The target is an actinomycete protein containing a pyridoxamine 5'-phosphate oxidase N-terminal domain. Its binding site combines short helices, loops and the edge of a strand.

Target sequence: MELPEEVTDVFERTLSCEMTTLSRTGPVTWPMVAMWKPEDSEFVLVTGVALPRKLHNLHRDNRIGLLFSDFTGSGLVNPPQVLVQGRATVPDELLTIEGLEDFWDFIFRRRPSFADEYALDTEQQQQLHPGLVWRIRVTVTPERVWAFRRDGAGTQNLERVA

Starting minibinder, 89 residues: MKEVNLKELKEKIKKGLDEIRKEDSSEGVKKKIEKLKDVLIEYAKNFLSYVSDPEEKHELVKMVDSIIKFVEKNLNEKNIKKIIFLLNF

Predicted starting complex, target first:
Amino acid sequence: MELPEEVTDVFERTLSCEMTTLSRTGPVTWPMVAMWKPEDSEFVLVTGVALPRKLHNLHRDNRIGLLFSDFTGSGLVNPPQVLVQGRATVPDELLTIEGLEDFWDFIFRRRPSFADEYALDTEQQQQLHPGLVWRIRVTVTPERVWAFRRDGAGTQNLERVA
Amino acid sequence: MKEVNLKELKEKIKKGLDEIRKEDSSEGVKKKIEKLKDVLIEYAKNFLSYVSDPEEKHELVKMVDSIIKFVEKNLNEKNIKKIIFLLNF
Repeated sequence: MELPEEVTDVFERTLSCEMTTLSRTGPVTWPMVAMWKPEDSEFVLVTGVALPRKLHNLHRDNRIGLLFSDFTGSGLVNPPQVLVQGRATVPDELLTIEGLEDFWDFIFRRRPSFADEYALDTEQQQQLHPGLVWRIRVTVTPERVWAFRRDGAGTQNLERVA
Repeated sequence: MKEVNLKELKEKIKKGLDEIRKEDSSEGVKKKIEKLKDVLIEYAKNFLSYVSDPEEKHELVKMVDSIIKFVEKNLNEKNIKKIIFLLNF
């Protein structure tokens, strides 16, 4: 998938997005971290197993939306807001630190204070029920990508960029 | 189960953390941390209960109990923040 550099900059430098999944009663939106994998043109989301409703929603209907609209701490200057519409792949494999090193590195490089404030060390993880520590690595394959940005005349436009 | 406004509990935790940062006395800090612990336990109980499958309630009870034990063993602002992050992440 070919994307404008301005769009991939949003994916690379924005920590969080608004993730939308489909429940039986309608859409549900949650803040999430989406790690962009440019070599695969995919996102990685990491979610805990203690919160199974998100996983149940994606198992039933794998359609997913990711909205990048909060650029706090990104250093971006007037970036486009980006909507990604795609499909989630939810594997059965349960992971902890091993198998998610790239995801934790993605977060801590962008927000170094998160490691000091929020990371659990091995001893702390062992004090908690495993169901709180285990994660599932969800892959999102984009199908449509939209950018909201101003054109040369100053008009805000929605543009499909993939 | 009675519906609880998780947003209100999260705001109480945020306010409680701010009050701890402003507190000058060690006894006042200790008292405010104990109150914040109670709010965090309530948040975790309701958050996990709200989003978990009801048929998995025995595992939910075990998860909440481990959070209580973790907080009791390591009662401080940093470890309370770690639990909130873990539940939201």

Every structure and binding outcome here comes from computation, not experiment. Each design mutates the baseline, the best binder so far, and is compared with it.

## Design 1

Asp24→Val/Asp53→Ser changes two binder loops. The start has no reliable pose, so their original contacts are unknown. When introduced, these mutations greatly improve predicted binding, and this becomes the baseline. Neither new residue touches the target consistently, so contacts do not explain the gain.

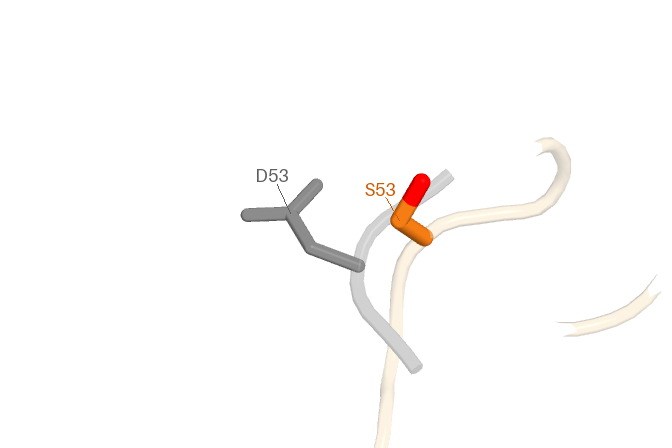
Asp53→Ser, with the old binder overlaid on the new pose, the old side chain gray and the new orange; target residues, blue in close-ups, are too distant to draw. The close-ups each come from a single predicted structure, whose polar contacts are dashed; some don't hold up in repeat predictions, and the text doesn't count them.

## Design 2

Lys14→Glu/Lys62→Glu/Asn74→Arg replaces a lysine without stable contacts, another lying against target His129, and an asparagine hydrogen-bonded to target Gln127. Predicted affinity declines, and the baseline stays. Binder Glu62 hydrogen-bonds to His129 and Arg74 forms a salt bridge with target Glu123, but lost packing on target Val49, Ala50 and elsewhere may outweigh both.

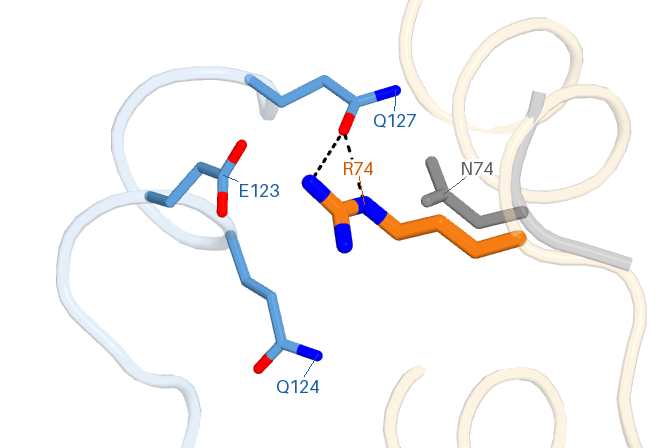
Asn74→Arg with target Glu123, Gln124 and Gln127.

## Design 3

In Lys62→Glu/Ile67→Val/Phe85→Met, the old residues respectively contact target His129, graze Leu128 and Leu132, and rest on Phe114 and Tyr118. The combination appears beneficial to modelled binding and is carried forward. Binder Glu62 and Val67 make only glancing contacts. Met85 keeps target Tyr118, which binder Leu86 and Phe89 now also reach, perhaps because the fourth helix seats better.

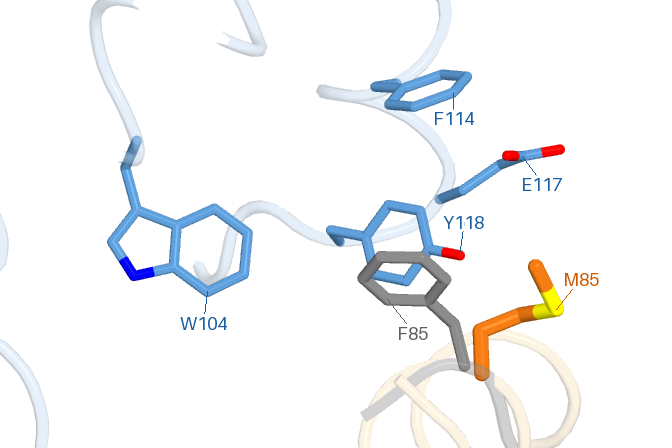
Phe85→Met with target Trp104, Phe114, Glu117 and Tyr118.

## Design 4

Phe47→Leu/Leu87→Ala/Phe89→Asp alters three hydrophobic residues. Phe47 contacts target Val49, Leu94 and Trp134; Leu87 meets Leu132; and Phe89 lies among Phe103, Trp104, Tyr118 and Arg135. Put simply, the binder is predicted to stick far less tightly, and the mutations are dropped. No reliable pose remains, plausibly because smaller side chains and a new charge suit these oily surfaces poorly.

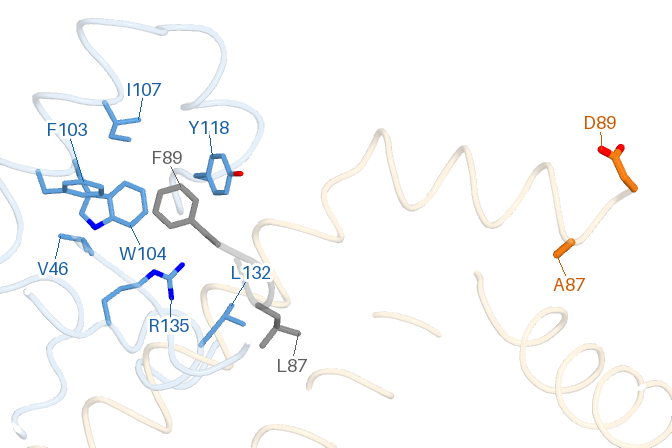
Phe89→Asp and Leu87→Ala overlaid on the earlier pose, near target Phe103, Trp104, Tyr118 and Leu132.

## Design 5

Asn74→Arg/Ile83→Phe changes residues touching target Gln127 and Leu132, respectively. For this pair, computed binding is much lower, so the baseline stands. Binder Arg74 again pairs with target Glu123 and Phe83 adds target Leu128, yet binder Tyr50 loses target His59. Extra bulk may shift the binder at the expense of distant contacts.

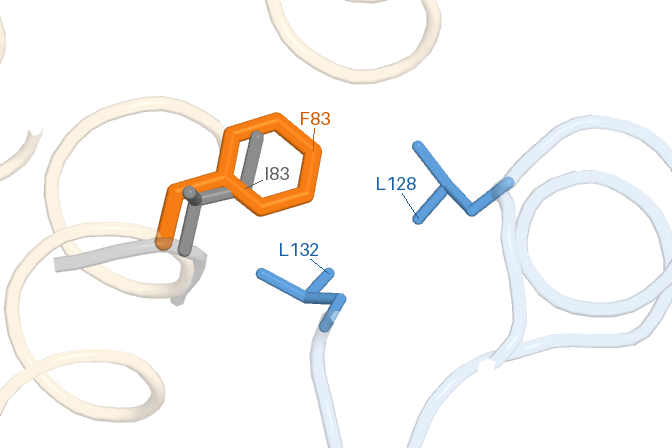
Ile83→Phe with target Leu128 and Leu132.

## Design 6

Asn46→Gln/Glu62→Arg replaces an asparagine that hydrogen-bonds to target Ala50's backbone and touches Pro52, and a glutamate that brushes target His129. When introduced, the pair severely impairs predicted binding and is discarded. The pose becomes uncertain. Glutamine may be too long for the backbone bond, though the charge reversal could also matter.

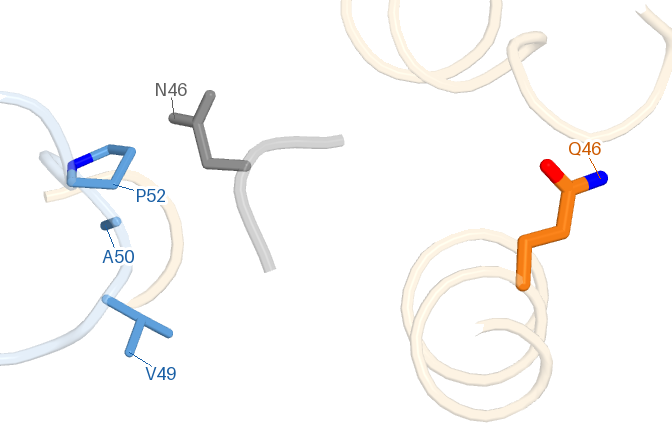
Asn46→Gln overlaid on the earlier pose, near target Val49, Ala50 and Pro52.

## Design 7

Phe47→Gly/Tyr50→Phe changes the ring against target Val49, Leu94 and Trp134, and a tyrosine that hydrogen-bonds to target His59 amid Leu55, His56 and Ile136. Expected affinity falls far below the baseline, which is kept. Binder Gly47 holds no lasting contact, and Phe50 only skims the target. Losing a ring and a hydroxyl probably loosens the second helix, which glycine may also destabilize.

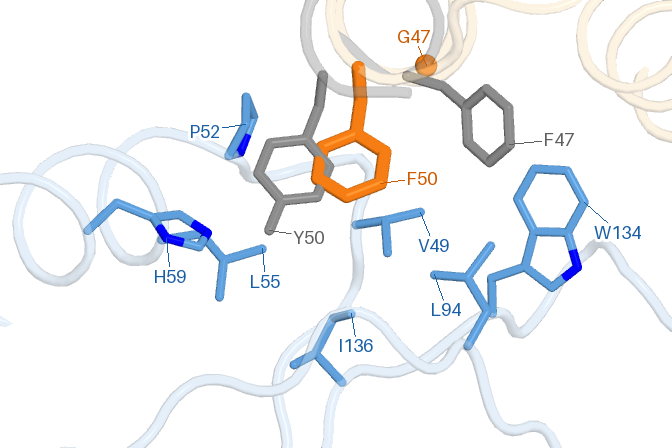
Tyr50→Phe and Phe47→Gly with target Val49, Leu55, His59, Leu94 and Trp134.

## Design 8

In Glu56→Arg/Phe70→Tyr/Leu86→Val, the glutamate touches target Leu94; the phenylalanine covers Gln124, Gln127 and Leu128; and the leucine meets Tyr118, Leu120, Leu132 and Val133. The trio appears beneficial in the prediction and becomes the baseline. Binder Arg56 hydrogen-bonds to target Leu94's backbone and Tyr70 to target Gln124, while Val86 gives up only Leu120. Added polar bonds with most packing preserved may explain the gain, but no mutation is isolated.

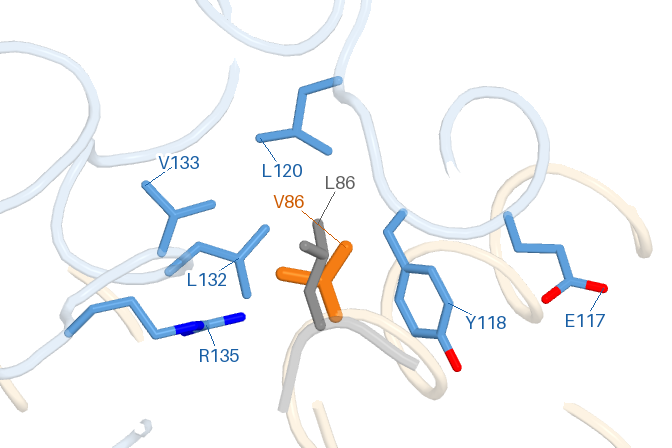
Leu86→Val with target Tyr118, Leu120, Leu132, Val133 and Arg135.

## Design 9

Phe47→Ile/Leu60→Phe/Met85→Thr changes two residues flanking target Trp134 and a methionine on target Glu117 and Tyr118. Put simply, the modelled binder holds much less tightly, and the baseline remains. Binder Ile47 loses target Leu94, Phe60 picks it up, and Thr85 loses target Glu117. A neighboring ring may be no substitute for Phe47, although threonine is also a weak helix former.

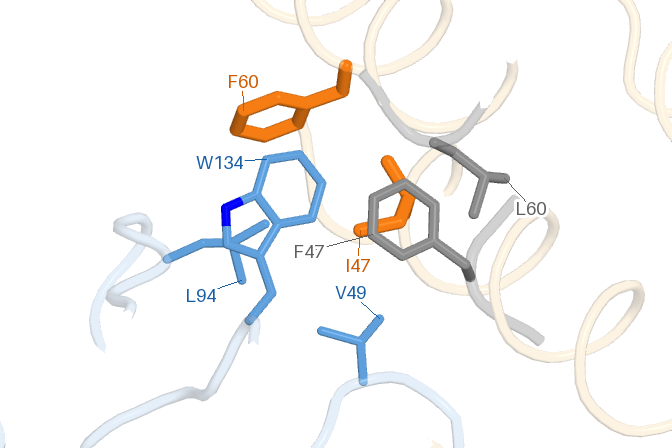
Phe47→Ile and Leu60→Phe with target Val49, Leu94 and Trp134.

## Design 10

Asn46→Ser/Phe47→His/Phe89→Tyr alters the residues on target Ala50, on Leu94 and Trp134, and on Trp104, Ile107 and Tyr118, respectively. For this set, predicted binding is far lower, and it is set aside. Binder Ser46 and His47 touch only target Val49, while Tyr89 gains a backbone bond to target Gly48 but loses Ile107. More polar rings likely fit these hydrophobic patches poorly.

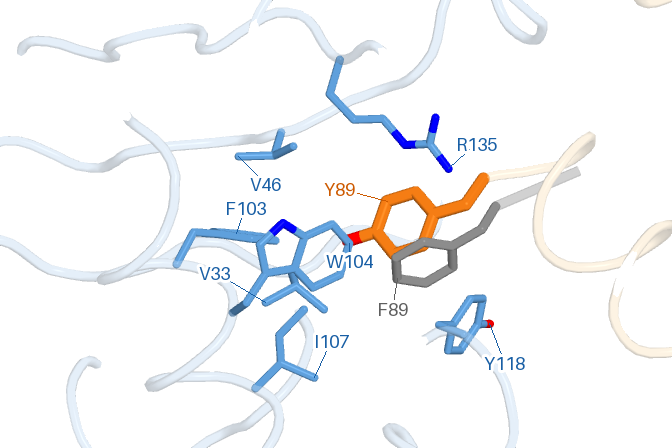
Phe89→Tyr with target Phe103, Trp104, Ile107 and Tyr118.

## Design 11

Asn46→Gln/Lys82→Glu/Phe89→Met replaces the partner of target Ala50, a lysine touching target Glu117 and bonded to Ala119's backbone, and the ring beside target Trp104. When introduced, these mutations sharply impair computed binding and are not kept. Both backbone bonds vanish, though binder Glu82 bonds to target Gln124. Met89 misses target Trp104 and Ile107, suggesting a flexible chain cannot fill the ring's place.

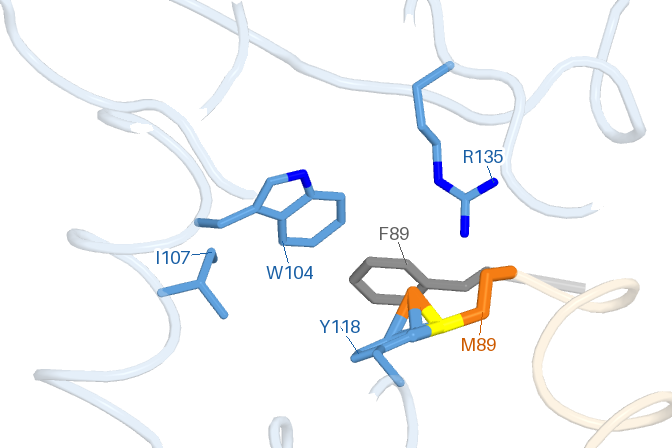
Phe89→Met with target Trp104, Ile107, Tyr118 and Arg135.

## Design 12

Tyr70→Phe/Glu72→Lys changes the tyrosine bonded to target Gln124 and a glutamate with no persistent contact. Predicted affinity is about level with the baseline, which is retained. Binder Phe70 still covers target Gln124, Gln127 and Leu128, and Lys72 stays off the interface. The hydroxyl seems dispensable, although new contacts from binder Lys82 could be compensating.

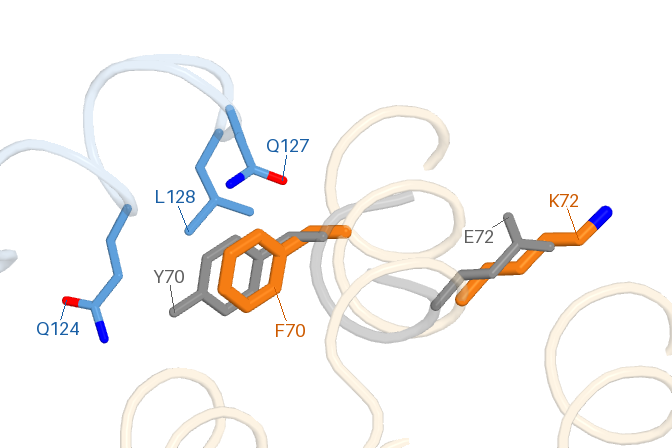
Tyr70→Phe and Glu72→Lys with target Gln124, Gln127 and Leu128.

## Design 13

Lys82→Phe/Val86→Ile replaces the lysine at target Glu117 and Ala119, and a valine on target Tyr118, Leu132 and Val133 whose backbone bonds to Arg135. The pair appears detrimental to modelled binding and is dropped. Binder Phe82 moves to target Leu120 and Gln124, while Ile86 loses target Val133 and Arg135. The added hydrophobic bulk apparently fails to repay the lost hydrogen bonds.

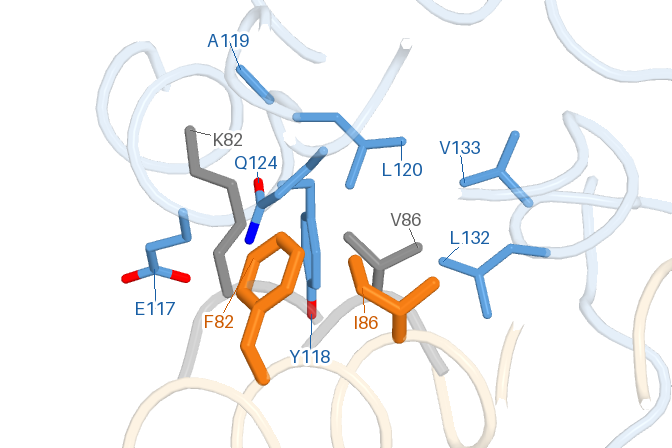
Val86→Ile and Lys82→Phe with target Glu117, Tyr118, Leu120, Leu132 and Val133.

## Design 14

Tyr50→Phe/Ser66→Asp changes the tyrosine bonded to target His59 and a serine that touches target Leu128 and bonds to His129's backbone. Put simply, a weaker grip is predicted, so the baseline holds. Binder Phe50 loses the bond along with target Pro52 and His56, while Asp66 keeps target His129 but loses Leu128. The hydroxyl may position the ring, though aspartate could share the blame.

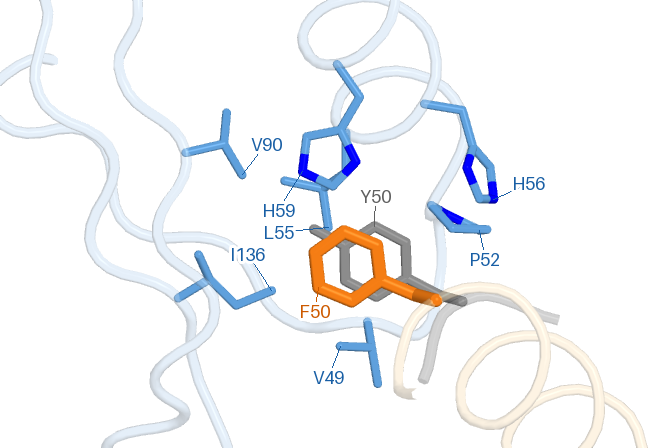
Tyr50→Phe with target Pro52, Leu55, His56, His59 and Ile136.

## Design 15

Tyr50→Met/Tyr70→Lys/Phe89→Tyr alters the rings at target His59, Leu128 and Trp104, respectively. For this combination, expected binding is much lower, and it goes no further. No dependable pose emerges. Removing two rings and making a third more polar probably weakens several patches at once.

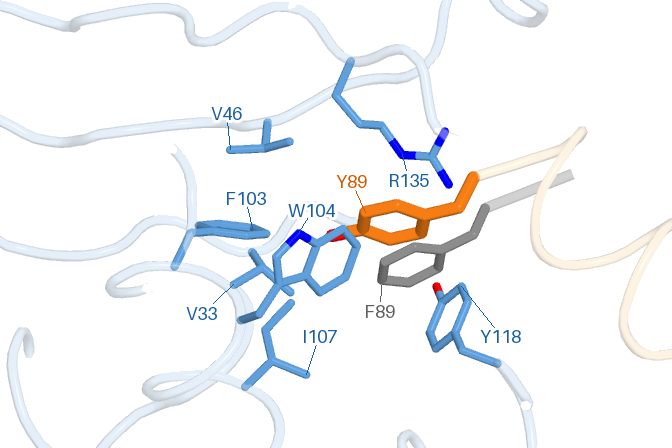
Phe89→Tyr with target Phe103, Trp104, Ile107 and Tyr118.

## Design 16

In Tyr43→Lys/Val51→Phe/Met63→Asp, the tyrosine rests on target Val49 and Ala50, the valine grazes Leu94, and the methionine covers His129, Gly131 and Leu132. When introduced, the set greatly impairs predicted binding, leaving the baseline in place. The binder has no settled pose, possibly because burying charges where uncharged side chains packed costs them their contact with water.

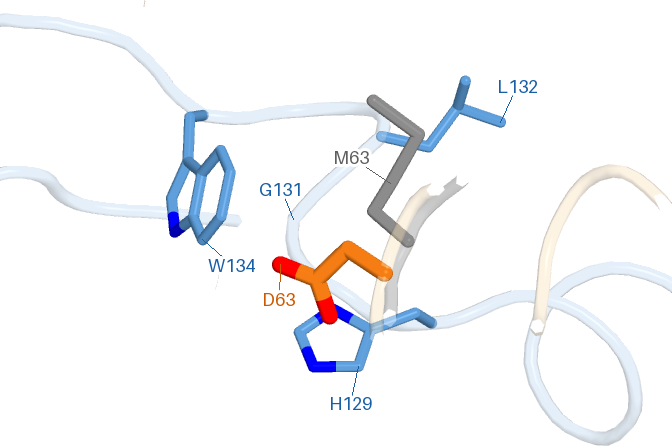
Met63→Asp overlaid on the earlier pose, near target His129, Gly131, Leu132 and Trp134.

## Design 17

Leu87→His/Phe89→Met changes the leucine on target Leu132 and the ring against target Trp104, Ile107 and Tyr118. Computed affinity drops steeply, and the pair is discarded. Binder His87 still meets target Leu132, but Met89 retains only target Tyr118. Lost aromatic packing is a likely cause, with histidine's polarity perhaps contributing.

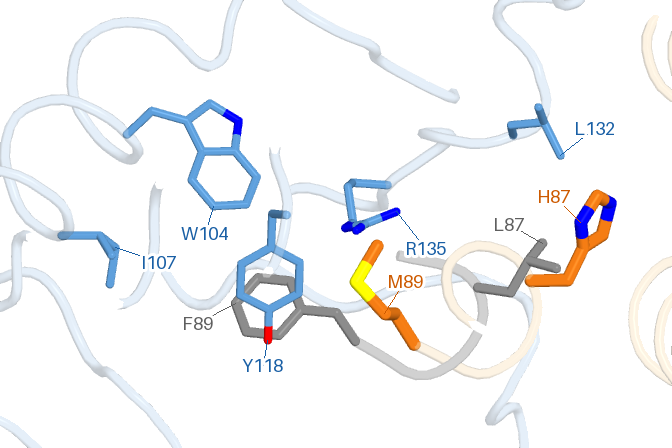
Phe89→Met and Leu87→His with target Trp104, Ile107, Tyr118 and Leu132.

## What the predictions favor

Design 8 is the best overall. It carries the mutations of designs 1, 3 and 8 and is predicted to bind far better than the start, with a confidently modelled interface.

Final sequence: MKEVNLKELKEKIKKGLDEIRKEVSSEGVKKKIEKLKDVLIEYAKNFLSYVSSPERKHELVEMVDSVIKYVEKNLNEKNIKKIIMVLNF

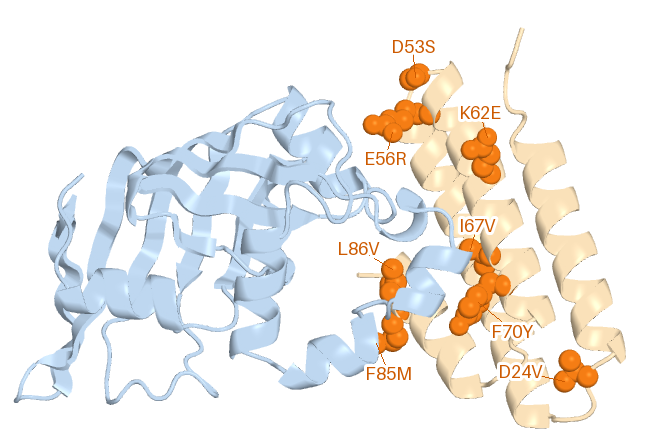
The final complex, with the target pale blue, the binder pale orange and side chains changed from the start as orange spheres.

The predictions favor three aromatic anchors on the binder: Phe47 against target Val49, Leu94 and Trp134; Tyr50 bonded to target His59; and Phe89 against target Trp104, Ile107 and Tyr118. Every design replacing one fares worse, though always alongside other mutations. Binder position 70 accepts either phenylalanine or tyrosine over target Leu128.

Hydrophobic binder residues Met63, Val86 and Leu87 surround target Leu132, while Tyr43, Leu60 and Met85 extend the packing. Binder Asn46, Arg56, Ser66 and Lys82 supply hydrogen bonds to the target's backbone, where side-chain reach probably matters.

The models argue against shrinking the anchors, placing charged or polar groups on hydrophobic patches, and adding bulk to the binder's fourth helix. They also discourage trading existing contacts for a peripheral salt bridge, since both designs with binder Arg74 form one and still have weaker predicted binding.